The target was a DeoR family transcriptional regulator from Burkholderiales, possibly a single domain of it.

Target sequence: MRTRSAALAVNERQRKILERLMEAGDGGFLGGMTADKYSKITGASKATATRDLADLLQKDLLLVEGVGKATRYVVNVAGWNGTPG

Starting nanobody, numbered sequentially along the chain: QVQLVESGGGLVQPGGSLRLSCAASGFTINDFIMAWFRQAPGKEREGVSWLLAASGATTYVDSVKDRFTISRHNANNTVYLQMNMLKPEDTAIYYCAAKALLNLPGIDPTRAYWGQGTQVTVSS

Structure prediction before any mutation:
Amino acid sequence: MRTRSAALAVNERQRKILERLMEAGDGGFLGGMTADKYSKITGASKATATRDLADLLQKDLLLVEGVGKATRYVVNVAGWNGTPG
Amino acid sequence: QVQLVESGGGLVQPGGSLRLSCAASGFTINDFIMAWFRQAPGKEREGVSWLLAASGATTYVDSVKDRFTISRHNANNTVYLQMNMLKPEDTAIYYCAAKALLNLPGIDPTRAYWGQGTQVTVSS
Repeated sequence: MRTRSAALAVNERQRKILERLMEAGDGGFLGGMTADKYSKITGASKATATRDLADLLQKDLLLVEGVGKATRYVVNVAGWNGTPG
Repeated sequence: QVQLVESGGGLVQPGGSLRLSCAASGFTINDFIMAWFRQAPGKEREGVSWLLAASGATTYVDSVKDRFTISRHNANNTVYLQMNMLKPEDTAIYYCAAKALLNLPGIDPTRAYWGQGTQVTVSS
């Protein structure tokens, strides 16, 4: 069996955040997830929180809502890219 | 060689129940976030329910909350969607989907993997 060296696709901070958002149910985390809330929950710096959230967005695990300073993240309930195979 | 195979669809009267199954092979569901999506005729595909299989955390779109329950059985590497109090607007092709939480050989964590779908028709 051949195993490639791999980085985690979703790190432990990101998994924790996904769990918190999912456990909050349909209303989600009130006001959505922000870099500040991410930092408070995970203990990471705001810079790390911003990068982690952007990575989850890129992976289609989160959606962004709001504009500008009101930007917040929610679990991607709309759709994952790709076609049924 | 990720494979997802849905089953359990069919024709049911309003108010009825169905349980969908999604058998996964080529990966262990605990390394993935698992989901059910649906596509009604003439509409865009929409998410229904999500499961972070390692922890058991779940979430649902509002329209199915309290009627649908996503669950898993790790020994069978299978995810389920129990659908109760079915309504005509639940009529759709239901798809099982998965996204990896690890970088594994032959698996792209930036894409979703899909089953072929199973038809659910709710009609009086």

All structures were predicted, and every binding outcome was judged from those computed interfaces, not measured.

The first candidate, S55T in CDR2 with K99S in CDR3, underperformed the starting design in silico. S55 had hydrogen-bonded to target E19, while K99 had bonded to the target's K59 backbone and lain against D60, L61 and W80. The model could not place the variant reliably, perhaps because serine lacks lysine's reach.

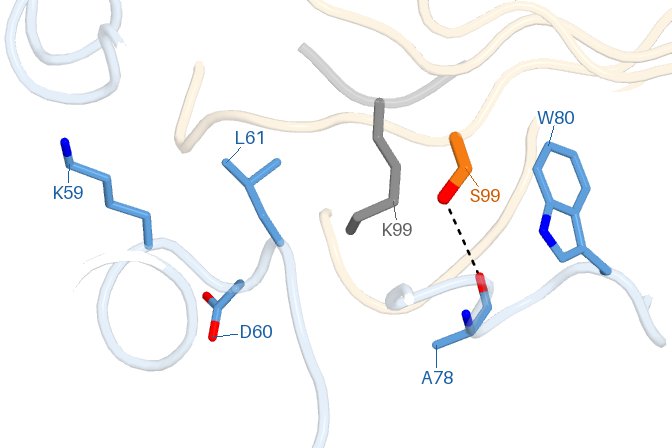
K99S near target K59, L61 and W80, with the old side chain gray, the new one orange and target residues blue. Each close-up shows one of several predicted models, with close polar atoms joined by dashes; a bond that most other predictions lack is treated as absent in the text.

With L51R in CDR2 and A98L and L101Y in CDR3, predicted affinity fell. L51 and A98 had only grazed the target, but L101 had paired its backbone with target A9 and V10 and rested on V10 and R15. All three side chains grew, and the pose became too uncertain to blame any one.

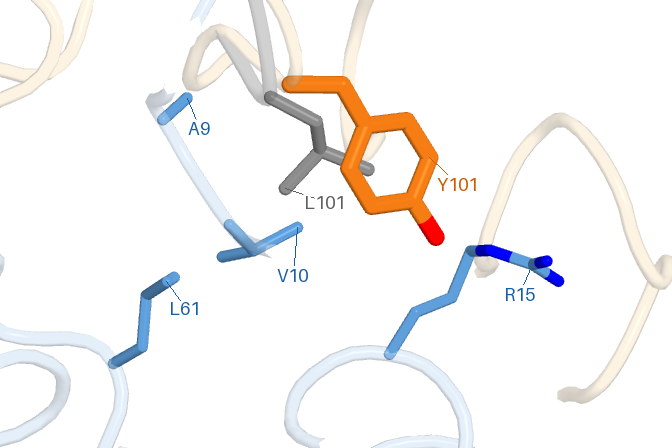
L101Y with target A9, V10, R15 and L61.

Pairing A57V in CDR2 with A97L in CDR3 weakened the modelled interaction. A57 had skimmed the target's E19–E23 helical stretch, and A97 had sat against target W80. No dependable complex emerged, so crowding was only a possible explanation.

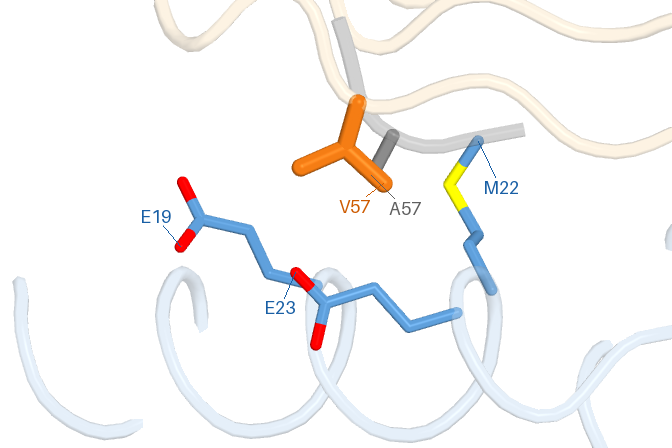
A57V beside target E19, M22 and E23.

A35M in CDR1, with L52F and T59E in CDR2, was far less likely to bind, by the model. A35 had touched target W80, L52 had covered E19 and M22, and T59 had met M22. The binding mode was unresolved; extra bulk or a charge beside methionine may have disturbed these largely nonpolar contacts.

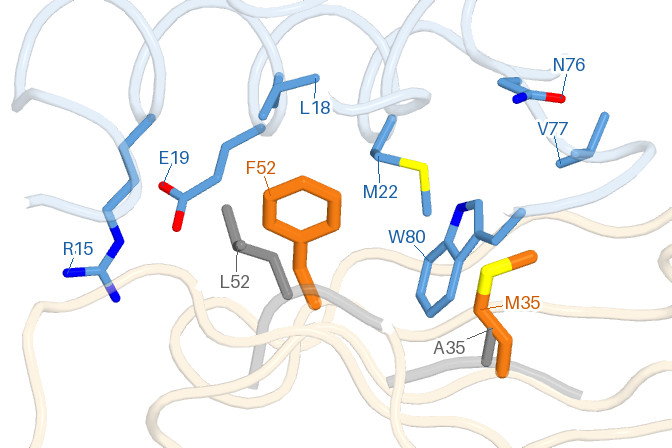
L52F and A35M among target residues including E19, M22 and W80.

S55G with L101M left predicted affinity about level, and the starting design remained the reference. Glycine gave up the hydrogen bond to target E19, while methionine kept all of leucine's contacts. This suggested that the serine bond mattered little, although the swaps could have offset each other.

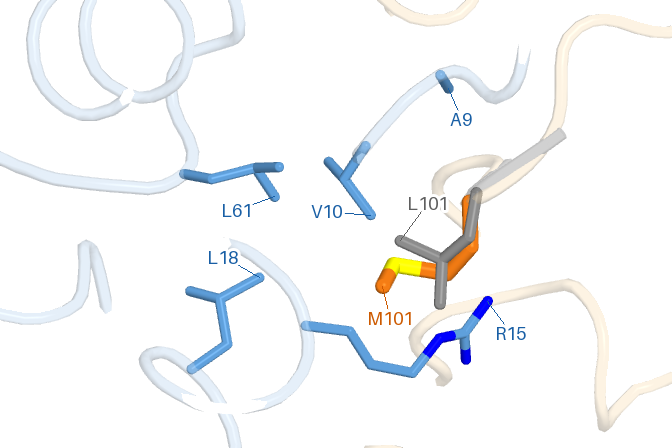
L101M with target A9, V10, R15, L18 and L61.

The next candidate combined S55R with T110R and R111Q in CDR3 and outperformed the reference in silico. R55 replaced serine's hydrogen bond with salt bridges to target E12 and E19, a natural match for an acidic helix face. Positions 110 and 111 had lacked steady contacts; now R110 met target K59 and Q111 brushed N81. Binder A57 also settled against E19, and L101 gained a backbone bond to target R15. All three swaps were carried forward, their separate shares unknown.

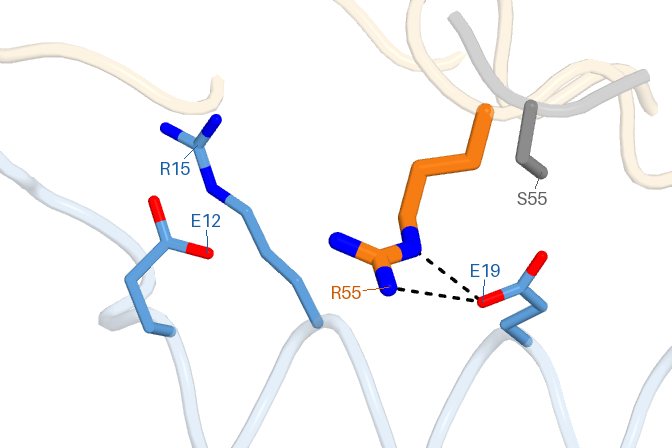
S55R facing target E12, R15 and E19.

Predicted affinity dropped with I33L in CDR1 plus L102W and P109L in CDR3. Position 33 kept target W80 but traded L61 for M22, W102 lost leucine's contact with target L8, and position 109 stayed on A9. Binder L101 lost its bonds to target V10 and R15, suggesting that a bulky neighbour or the missing proline had shifted the loop.

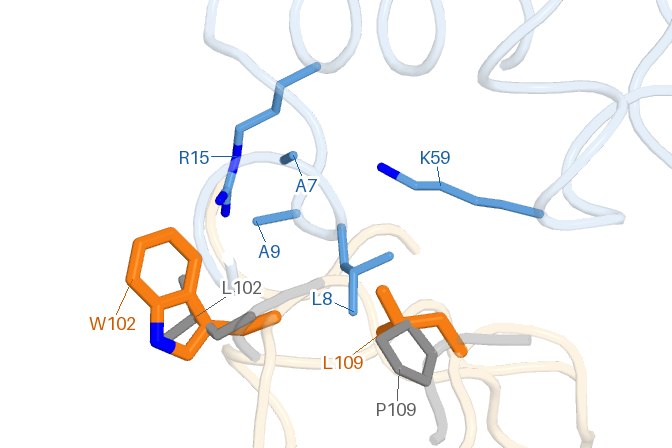
L102W and P109L near target A7, L8, A9, R15 and K59.

A35K, L52K and L102M together made the modelled interaction much weaker. The original residues had contacted target W80, E19 and M22, and L8, respectively. No convincing pose was found. Although lysine might pair with E19, burying charges near W80 and M22 was plausibly costly.

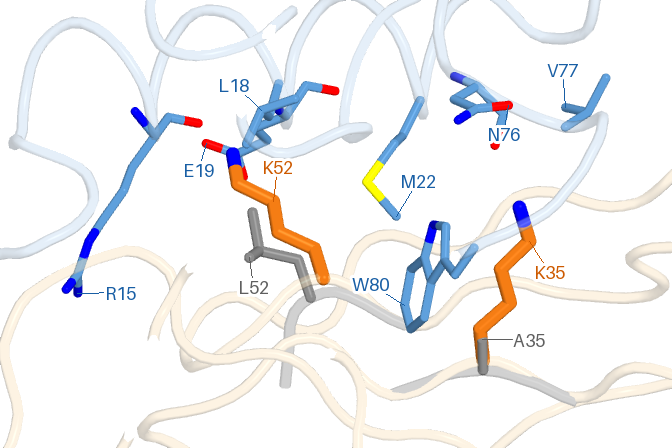
L52K and A35K laid onto the earlier design's pose, near target E19, M22 and W80.

A57L and T58M in CDR2, with A112I in CDR3, underperformed badly in silico. A57 had fitted against target E19 and M22, T58 had grazed M22, and A112 had touched W80 while bonding through its backbone to N81. The model settled on no clear arrangement, possibly because the alanine sites had little spare room.

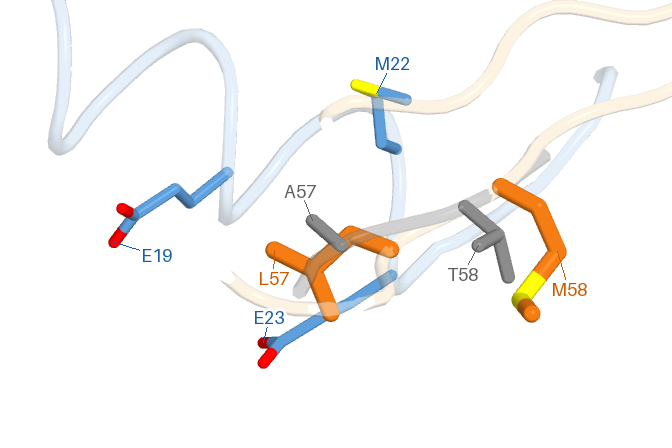
A57L and T58M beside target E19, M22 and E23.

Predicted affinity rose sharply with L102I and N103I in CDR3. N103 had hydrogen-bonded to the backbone of target A6 and L8; I103 gave up those bonds, kept the backbone pairing with A7 and lay across A7, L8 and A9. I102 made only light contacts where leucine had rested on L8. Binder D62 and P109 picked up contacts with target D26 and K59, respectively. A hydrophobic side chain probably suited this nonpolar loop, though neither swap was tested alone. This became the reference.

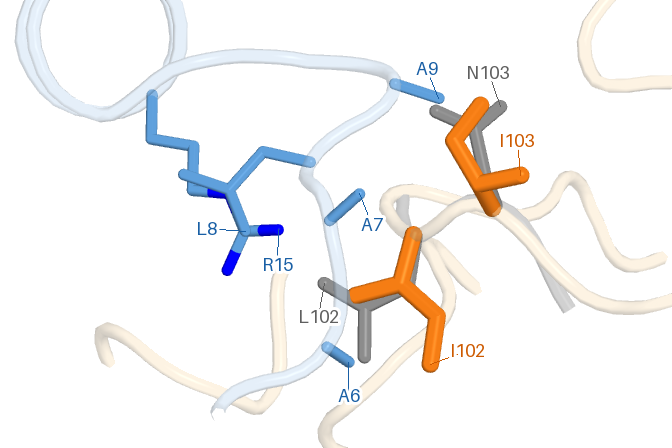
N103I and L102I along target A6–A9 and R15.

The candidate carrying L52F, A97L and I102V was much less likely to bind, by the model. L52 and A97 had rested on the target's helix and W80, whereas I102 had been peripheral. The complex could not be placed with confidence. Both enlargements had appeared in earlier losing candidates, making them the likelier culprits.

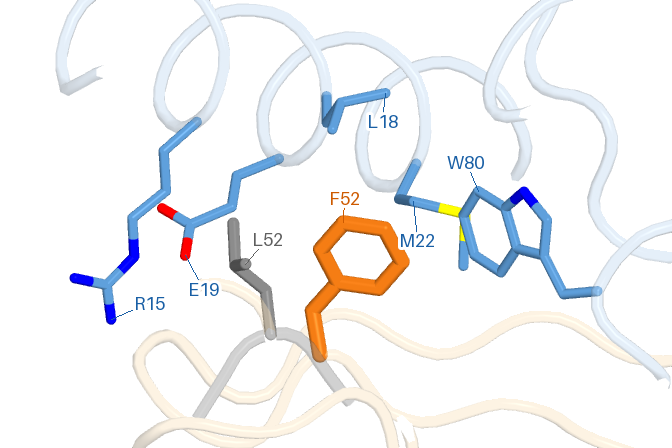
L52F with target R15, L18, E19, M22 and W80.

L52V with R55K brought a steep fall in predicted affinity. Valine shortened the side chain covering target E19 and M22. Lysine kept the charge but lacked the arginine head group that had bridged to target E12 and E19. With no reliable structure, the two effects could not be separated.

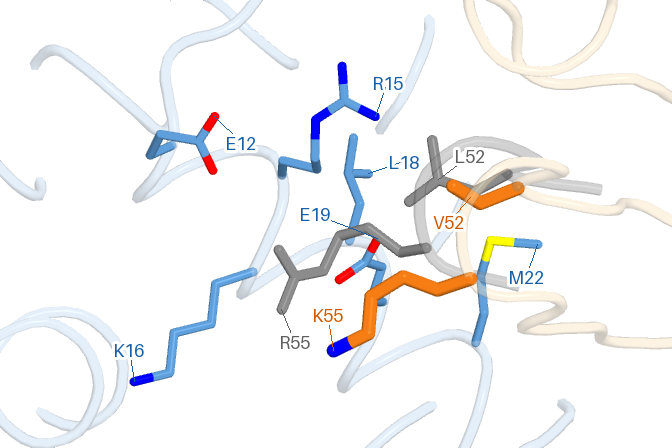
R55K and L52V near target E12, E19 and M22.

The modelled interaction weakened greatly with R55S and L101F. Serine still touched target E19 but lost both salt bridges. F101 kept the backbone pairing and reached target L18, yet lost the bond to R15. Binder A57, D62 and P109 also shed contacts, so the added aromatic surface evidently did not compensate.

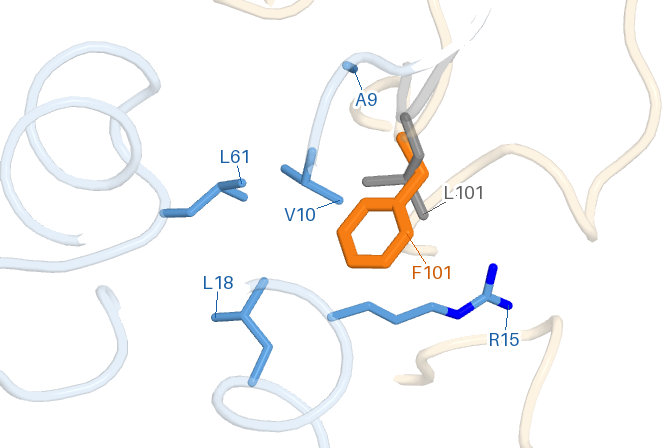
L101F with target A9, V10, R15, L18 and L61.

I102D with R110Y underperformed in silico. D102 barely met the target, and Y110 added target A7 to arginine's Q58 and K59 contacts. Binder P109 moved from target A9 to A7, while L101 and I103 lost their backbone pairing with A9 and A7. Losing that pairing probably outweighed the new contacts.

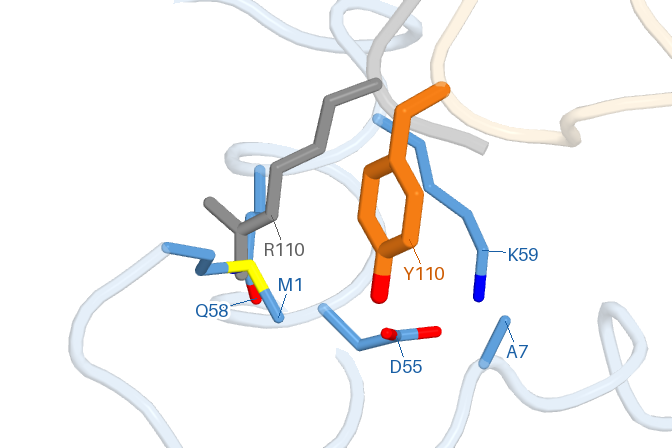
R110Y among target M1, A7, D55, Q58 and K59.

Combining L52V with I103R made binding far less likely, by the model. L52 had covered target E19 and M22, and I103 had spanned A7–A9. The pose was undetermined, but a charged arginine seemed a poor match for that nonpolar stretch, and valine may again have been too short.

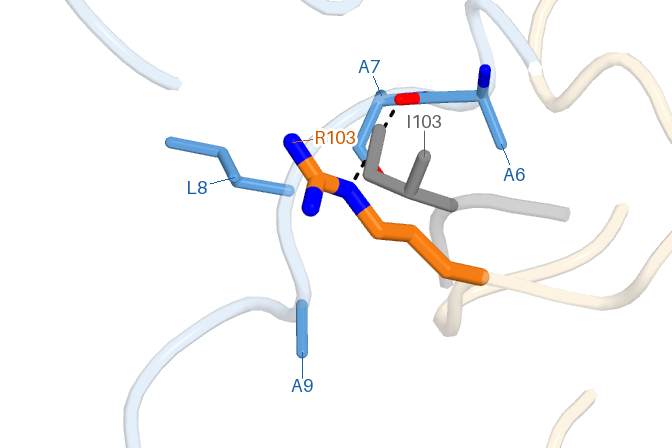
I103R beside target A6, A7, L8 and A9.

Restoring two starting residues, R55S and R110T, lowered predicted affinity markedly. S55 lost the salt bridges to target E12 and E19, T110 only brushed K59 where arginine had met Q58 and K59, and binder D62 left target D26. At least one of the arginines therefore appeared important.

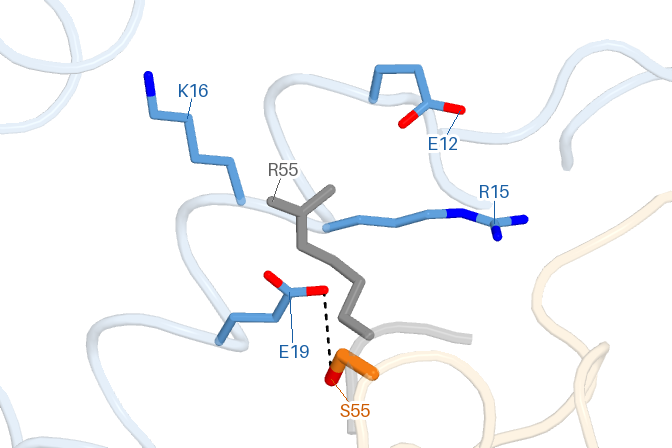
R55S facing target E12, R15, K16 and E19.

T58V and T59M in CDR2 strengthened the modelled interaction. Position 58 remained marginal, just grazing target M22. T59 had hydrogen-bonded to the M22 backbone; M59 lost that bond but extended across target M22, G25 and V75. Broader nonpolar coverage was the likely benefit, though the swaps came together. Both entered the reference.

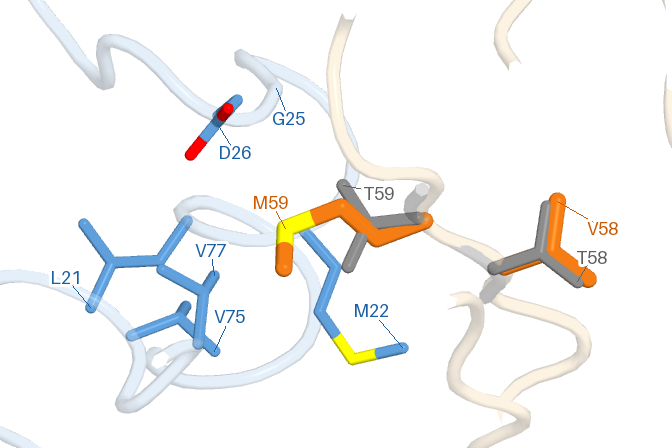
T59M and T58V near target residues including M22, G25 and V75.

A98R with R110Y fell far below the reference in silico. R98, like alanine, hardly touched target W80. Y110 kept the backbone bond to target N81 and added Q58 and K59, and binder M59 gained V77. However, binder R55 slipped off target R15 and K16, and D62 lost its backbone bond to D26. These mixed changes did not clearly explain so large a drop.

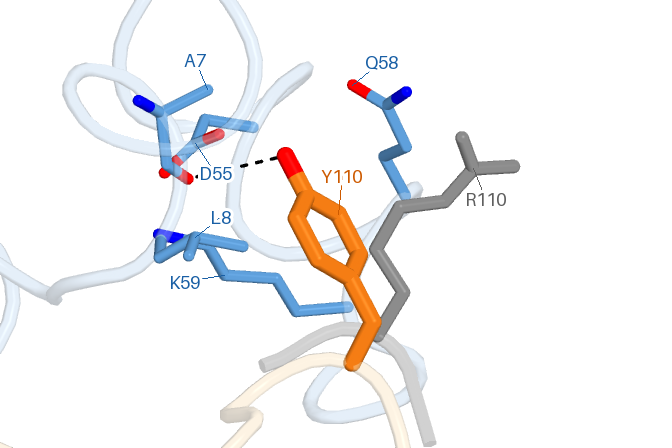
R110Y among target A7, L8, D55, Q58 and K59.

With L101Y and A112L, predicted affinity fell steeply. L101 had anchored CDR3 to target A9, V10 and R15, and A112 had sat against W80. No trustworthy pose resulted; either larger side chain might have overfilled its site.

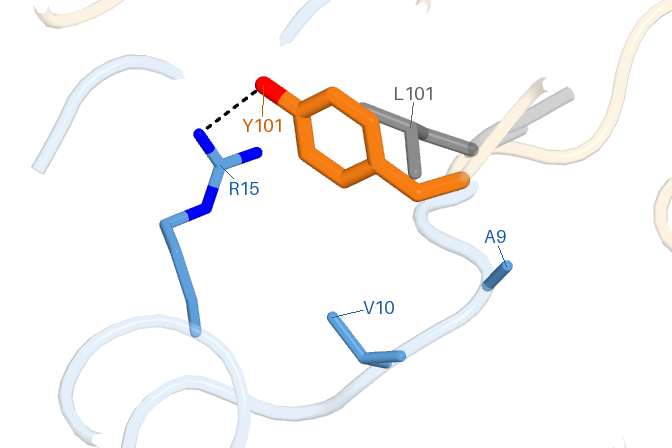
L101Y with target A9, V10 and R15.

The best design overall was the reference that took up T58V and T59M. It also carried S55R, L102I, N103I, T110R and R111Q, had a confidently predicted interface, and far outperformed the start in silico.

Final sequence: QVQLVESGGGLVQPGGSLRLSCAASGFTINDFIMAWFRQAPGKEREGVSWLLAARGAVMYVDSVKDRFTISRHNANNTVYLQMNMLKPEDTAIYYCAAKALIILPGIDPRQAYWGQGTQVTVSS

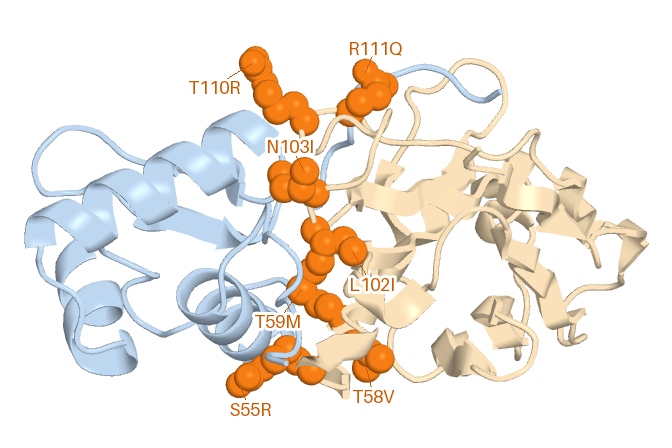
The whole final complex, with the target pale blue, the binder pale orange and changed side chains as orange spheres.

The predictions favored a binder that surrounded target W80 with I33, F37, W50, K99 and W114, plus alanines at 35, 97 and 112, while framework residues held the target's tail from G82 to G85. Along the target helix, they favored leucine at binder position 52, alanine at 57 and arginine at 55 to pair with target E19. Methionine at 59 suited the patch formed by target M22, G25 and V75. In CDR3, they favored backbone pairing with target A7, A9 and V10, supported by a flexible aliphatic residue at 101 and isoleucines at 102 and 103, with arginine retained at 110.

The changes to avoid, by the model, were larger residues at the alanine sites, replacement of L52, aromatics at 101, charges on nonpolar patches and anything that loosened the CDR3 backbone pairing. Because every candidate carried several swaps, these preferences remained inferences about individual positions.